Biochemist: How does a binder grip a surface where exposed strand backbone and greasy side chains lie among charged glutamates? That is the problem at this site on an Imperialibacter protein, the ferredoxin subunit of a nitrite reductase or ring-hydroxylating dioxygenase.

The target is: MQWYKVFSSEQAMQNSLTMNKPVKLTAGGKTLCLVMTPKGVFAFHDACPHMRFPLHQGRVNPFGEIVCALHTYRFNMETGEEAEQRGGDLDCCPLEWREDGLYVGVA

The starting nanobody is: QLQLVESGGGLVQAGGSMRLSCAASGFNFGHPMGWHRQAPGKQRELVAKIFLDFTSYDDSVKGRFTISRDNTKNTVYLQMNSLKVEDTAVYYCAAMRSLSRDEWDYWGQGTQVTVSS

Folding the sequences together gives this model.
């Protein structure tokens, strides 16, 4: 697993992200989706497990799930689990603060 | 390394108020933070959590306790009003390293709060 700095501070993160609005992020040559929510900040590979539609084009529902725009599959962003257990789960990436910023881990 | 030091605990009569402070030192304040308490013979429990400007509370303290933070002072507060004898506990400040996992990684030493009838 390789670690990449994505923000230098809390202020940089808050200036770059909008609450509950997924964004695309490139780290280590991989395309990720990044979502800041009231419960935490989540990162996962951007391709939806169902049909590989870009998850950053989806939305966050009132339950805090990422919803794919193509077929409305819903995923828990902490565990990666699809709500009805019908198929593949999100490929979640860990996010953690280190002394010089926020880092994402990419396998 | 993030370090957490609580202050403000002590003895208070039921119905009274008290404010706890948690001085944080280290880099960057993006960590989710919270107050936990542990009464004698009981498990430690989360009382209040703050992440950015979002707060949440255990049902037993809603409407009585308020968590807040002051980034200019690197301090998190717990304002406790309408205190009850059952609020007696050691109160701990805690923080998470991870933004995506609900795990408390850093802990203060604790401050005793005793509510007398």

Structural biologist: It must replace the hydrogen bonds to water that binding removes, while covering nonpolar surface. The structures and binding effects here are computed, not measured, and may be mistaken. Numbering is sequential along each chain, with no antibody scheme.

Biochemist: Does N28R, in CDR1, make the nanobody bind better?

Structural biologist: No, predicted binding stays about the same. Asn28 rests against target Trp97, whereas arginine hydrogen-bonds to the backbone of target Ser8. The trade seems even, and the starting design remains the incumbent.

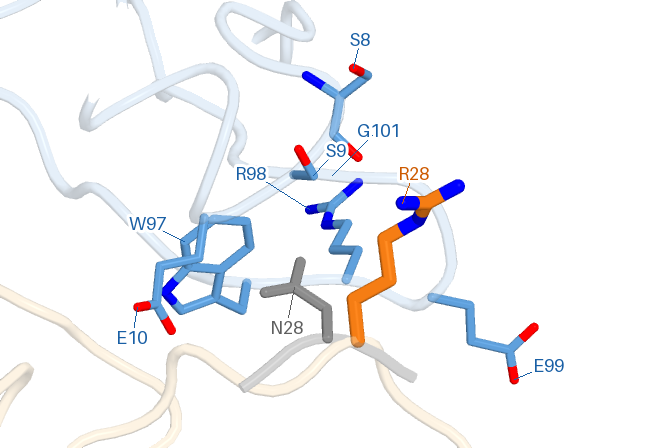
N28R near target Ser8 and Trp97, with the old side chain gray, the new one orange and target residues blue. Each close-up shows one of several predicted models, with close polar atoms joined by dashes; some don't hold up in repeat predictions, and the text doesn't count them.

Biochemist: Would you expect G30Y to destabilise the complex?

Structural biologist: Yes, likely severely. The backbone of CDR1's Gly30 hydrogen-bonds to target Glu10 and Trp97, and the tyrosine variant cannot be placed reliably. So close an approach may leave little room for a ring.

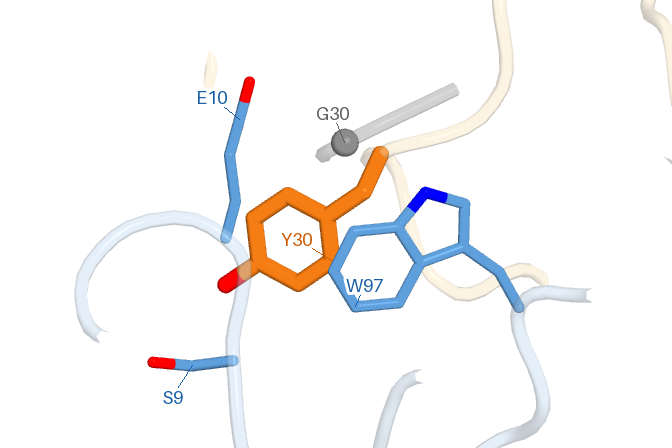
G30Y beside target Ser9, Glu10 and Trp97.

Biochemist: What's the likely effect of S100G, in CDR3?

Structural biologist: Likely a loss in binding. Serine lies against target Phe42, which glycine only grazes, and neighbouring binder Leu99 loses its backbone hydrogen bond with target Val41. Glycine may leave the loop too flexible.

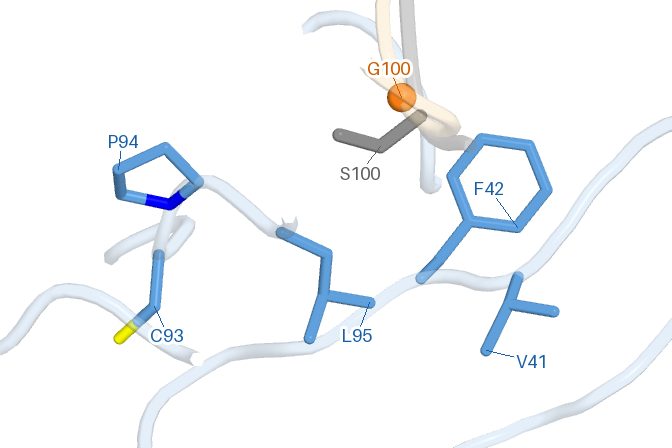
S100G with target Val41, Phe42 and Leu95.

Biochemist: What's the verdict on L99T?

Structural biologist: Neutral, with predicted binding essentially unchanged. This CDR3 leucine nestles among target Val41, Trp97 and Leu102. Threonine gives up Leu102 and a backbone bond with target Leu95, and binder Gly30 loses its bond to target Glu10. A new hydroxyl bond to the Val41 backbone may compensate. The incumbent stays.

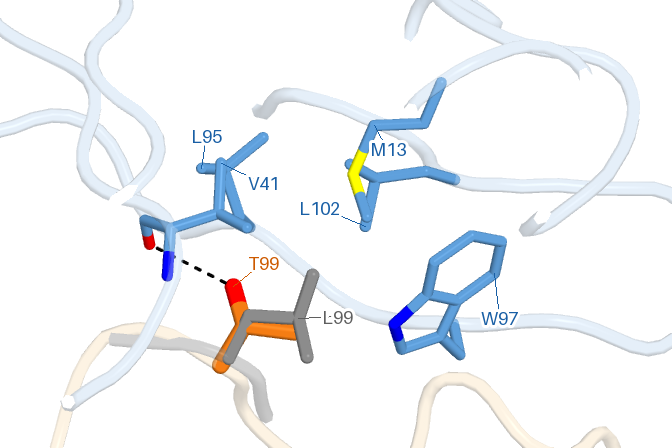
L99T among target Val41, Leu95, Trp97 and Leu102.

Biochemist: Would the nanobody bind better or worse after S100R?

Structural biologist: Worse, by prediction. Serine fits against target Phe42, and a long, charged arginine may be hard to accommodate there, but the variant has no dependable pose to confirm that.

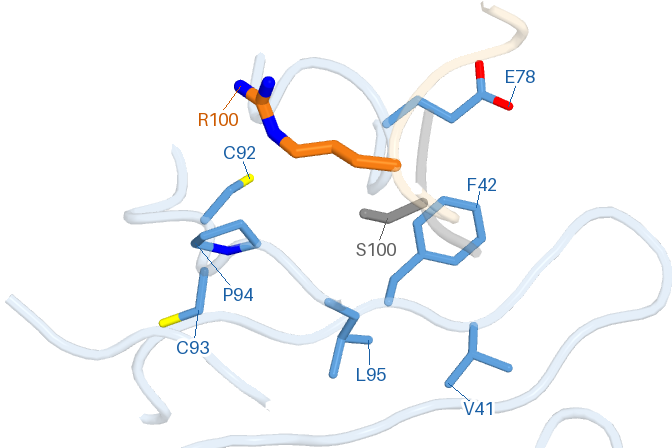
S100R near target Phe42, Glu78 and Pro94.

Biochemist: Does F54L, in CDR2, improve binding?

Structural biologist: No, it is predicted to bind far worse. Phe54 covers target Met19 and Pro38, and with leucine the docking becomes uncertain. Being greasy seems insufficient; a flat aromatic face suits both methionine and proline.

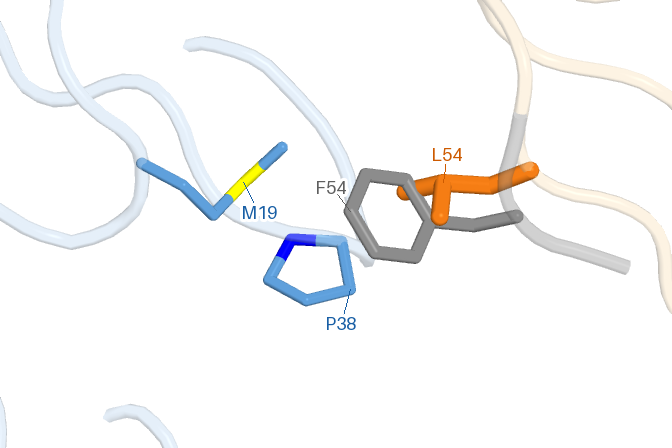
F54L opposite target Met19 and Pro38.

Biochemist: Would you expect F27D to destabilise the complex?

Structural biologist: No, stability likely stays the same. Both side chains at this CDR1 position touch target Glu99, although binder Gly30 loses its bond to target Glu10. The ring appears dispensable, but the substitution is not kept.

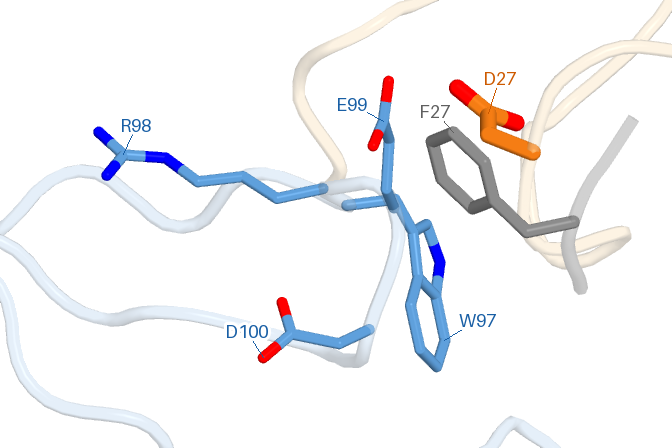
F27D near target Arg98, Glu99 and Asp100.

Biochemist: What's the likely effect of F29H?

Structural biologist: Likely a gain in binding, making this the incumbent. Either ring at this CDR1 position only brushes target Glu10, so the local contacts don't explain it. Elsewhere, binder Ser100 gains a hydrogen bond to the target's Leu95 backbone, while framework Arg69 loses its salt bridge with Glu10.

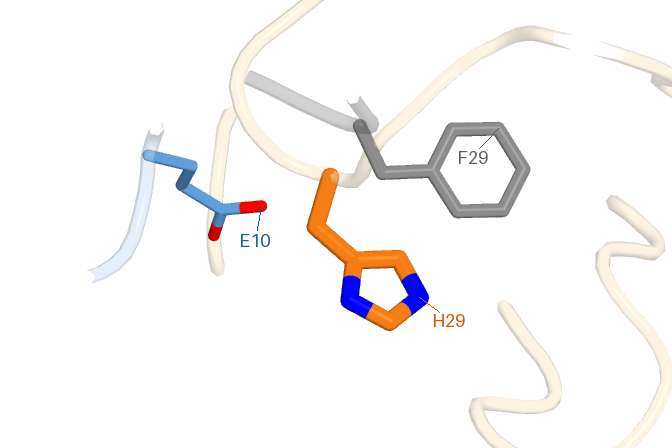
F29H beside target Glu10.

Biochemist: With His29 in place, what's the verdict on L52S?

Structural biologist: Unfavourable, with much weaker predicted binding. CDR2's Leu52 leans on Glu10 and Gln14 in a target helix. The serine variant has no convincing placement, perhaps because a small polar group cannot cover that surface.

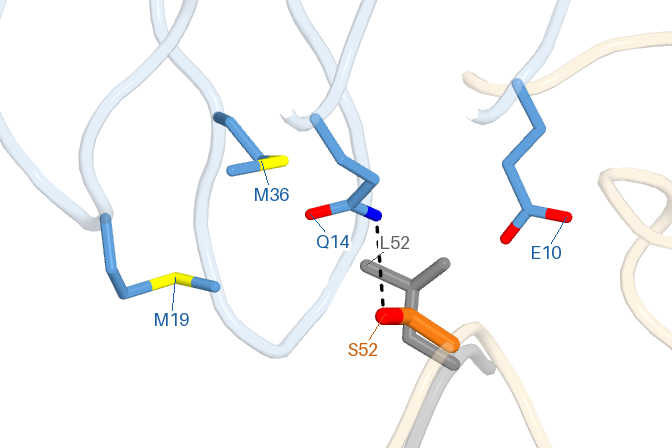
L52S with target Glu10, Gln14 and Met36.

Biochemist: Would it bind better or worse after L52D?

Structural biologist: Far worse in the prediction, again without a reliable pose. Aspartate removes the leucine's nonpolar bulk and would put negative charge near target Glu10, which may add repulsion.

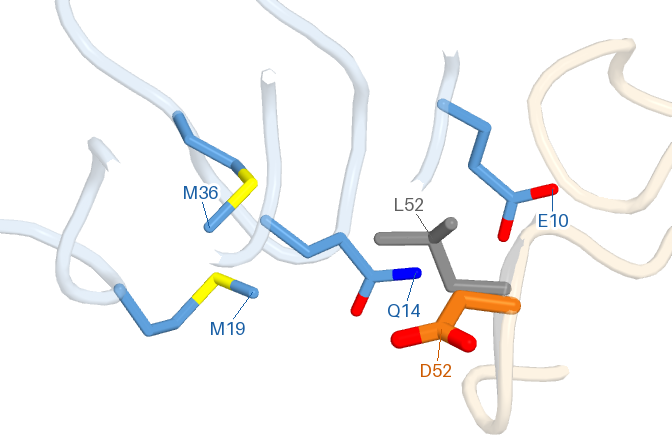
L52D laid onto the earlier design's pose, near target Glu10 and Gln14.

Biochemist: Does L99D make it bind better?

Structural biologist: No, predicted binding falls sharply, and the bound arrangement is unclear. Leu99 pairs its backbone with target Val41 and Leu95 and sets its side chain in a hydrophobic patch. Since threonine is tolerated in the earlier trial, the likely problem is the cost of burying a charge.

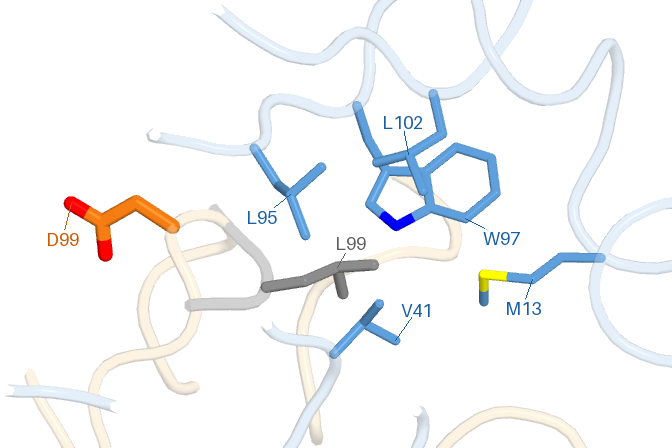
L99D among target Val41, Trp97 and Leu102.

Biochemist: Would you expect G30Y to destabilise the complex now that the binder carries His29?

Structural biologist: Yes, it is likely destabilised. Here tyrosine lies against target Glu10, Met13 and Trp97 and keeps the backbone bond to Trp97. However, glycine's bond to Glu10 goes, as does binder Ser100's bond to target Leu95. Extra packing apparently doesn't repay the disturbance.

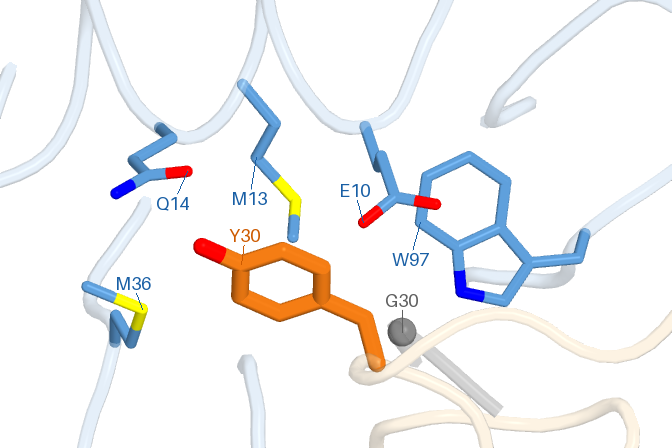
G30Y with target Glu10, Met13 and Trp97.

Biochemist: What's the likely effect of F54I?

Structural biologist: Likely a loss in binding. Isoleucine retains target Pro38 but no longer reaches Met19, and binder Ser100 loses its bond to target Leu95. Together with the leucine trial, this suggests that spanning both residues takes the ring's breadth.

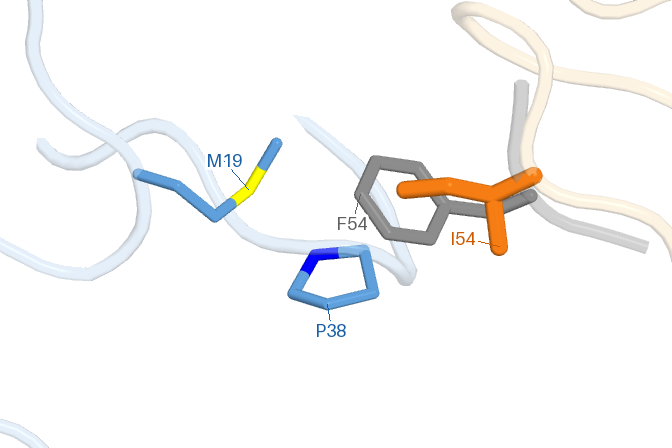
F54I opposite target Met19 and Pro38.

Biochemist: What's the verdict on N28H?

Structural biologist: Favourable: predicted binding improves, and His28 joins His29 in the incumbent. Asn28 by now only skims target Glu10 and Trp97, while histidine settles against both. A compact polar ring may suit this spot between an acid and an indole better than asparagine or a flexible arginine does.

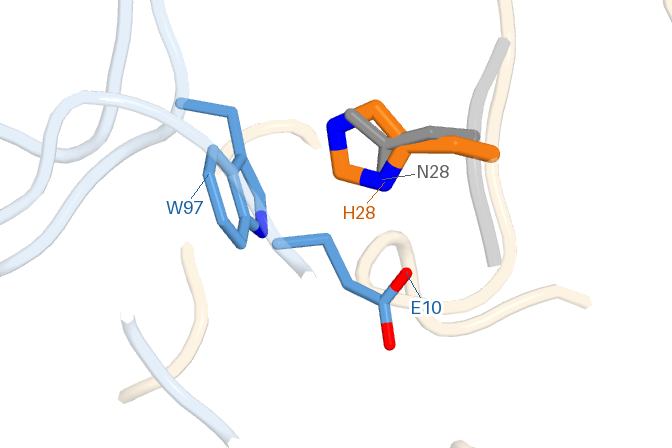
N28H beside target Glu10 and Trp97.

Biochemist: Better or worse after R101Y, in CDR3?

Structural biologist: Worse, as modelled. Arginine has only a glancing contact with target Glu78, and tyrosine an equally faint one with target Pro94. Those explain little, though losing positive charge near an acidic surface could matter.

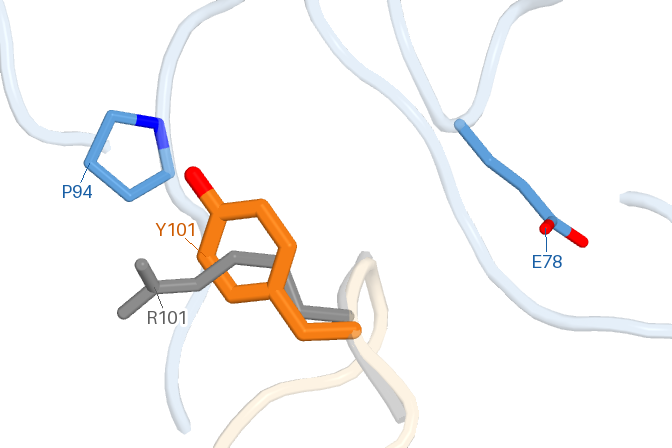
R101Y near target Glu78 and Pro94.

Biochemist: Does S100Y improve binding?

Structural biologist: No, it is expected to bind far worse. Tyrosine lies on target Cys93 and Pro94, abandoning serine's contacts with Phe42 and Leu95. Binder Ser98 loses its bond to target Leu95, and binder Leu99 its bond with Val41 and its packing on Trp97. Leu99 now presses on Leu95, and binder Lys49 bonds to the target's Lys39 backbone, so the ring seems to shift the whole fit.

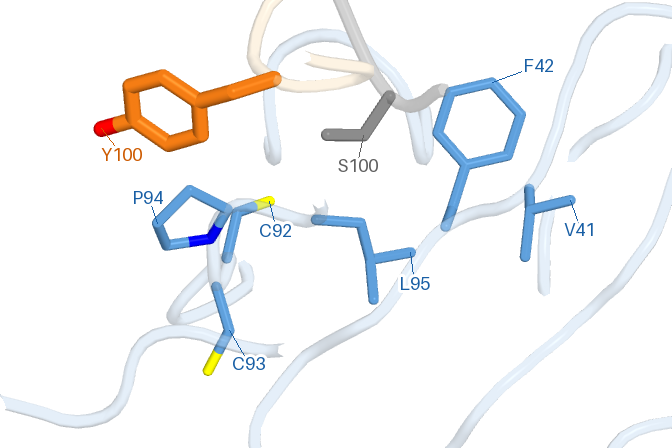
S100Y with target Phe42, Cys93 and Pro94.

Biochemist: Would you expect S98M to destabilise the complex?

Structural biologist: Yes, that is the prediction. CDR3's Ser98 hydrogen-bonds to the target's Leu95 backbone through a hydroxyl that methionine lacks. Methionine touches target Glu96 instead, and binder Phe51 gains contact with target Val41, but binder Leu99 loses its backbone bond there. The hydrogen bonds seem worth more than the packing.

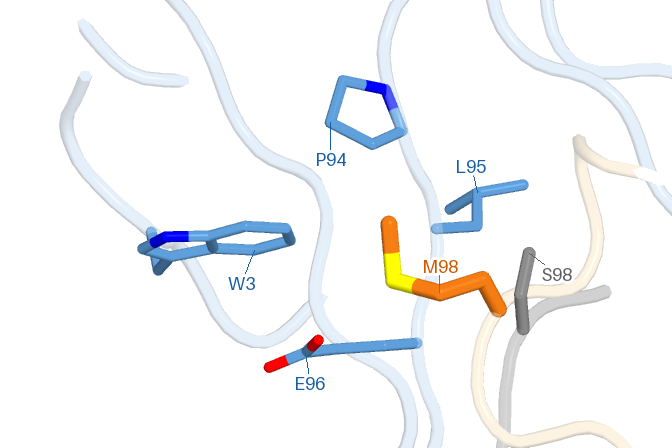
S98M near target Leu95 and Glu96.

Biochemist: What's the likely effect of S100N?

Structural biologist: Likely a gain in binding, and it becomes the incumbent. Asparagine keeps serine's contacts, adds a hydrogen bond to the target's Cys93 backbone, and fits against Pro94 and Leu95. Binder Arg101 now meets Pro94 and forms a salt bridge with target Glu96, although binder Leu52 leaves target Gln14. The amide seems to reach more backbone without the bulk of arginine or tyrosine.

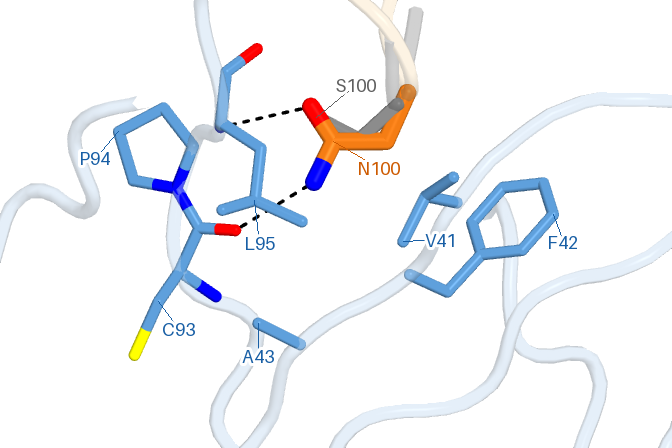
S100N with target Phe42, Cys93, Pro94 and Leu95.

Biochemist: Which design is best overall?

Structural biologist: The one carrying N28H+F29H+S100N, which has a confidently modelled interface and is predicted to bind far better than the start.

Its sequence is: QLQLVESGGGLVQAGGSMRLSCAASGFHHGHPMGWHRQAPGKQRELVAKIFLDFTSYDDSVKGRFTISRDNTKNTVYLQMNSLKVEDTAVYYCAAMRSLNRDEWDYWGQGTQVTVSS

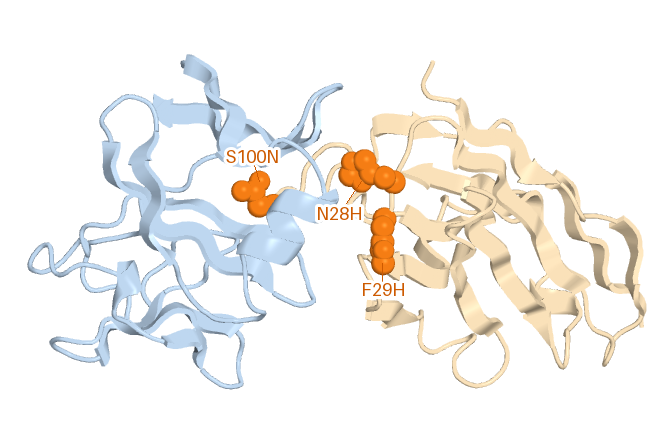
The final complex, with the target pale blue, the binder pale orange and the side chains of N28H+F29H+S100N as orange spheres.

Biochemist: So what does this target want from a binder?

Structural biologist: The predictions favour a CDR3 that satisfies the target's exposed backbone. Binder Arg97 and Leu99 pair with it through their own backbones, while the small polar side chains of Ser98 and Asn100 add hydrogen bonds. Position 99 takes leucine or threonine against the hydrophobic patch, and binder Arg97 and Arg101 complement target Glu96.

In CDR1, they favour histidines at 28 and 29 and glycine at 30, around target Glu10 and Trp97. In CDR2, they favour Phe54 across target Met19 and Pro38, with binder Phe51 alongside, and leucine at 52, even though its contacts fade in the final model.

They argue against aspartate at binder positions 52 and 99, serine at 52, branched aliphatics at 54, methionine at 98, tyrosine at 30 or 101, and either glycine or a bulky side chain at 100. Added packing tends not to pay when it costs hydrogen bonds to the target's backbone.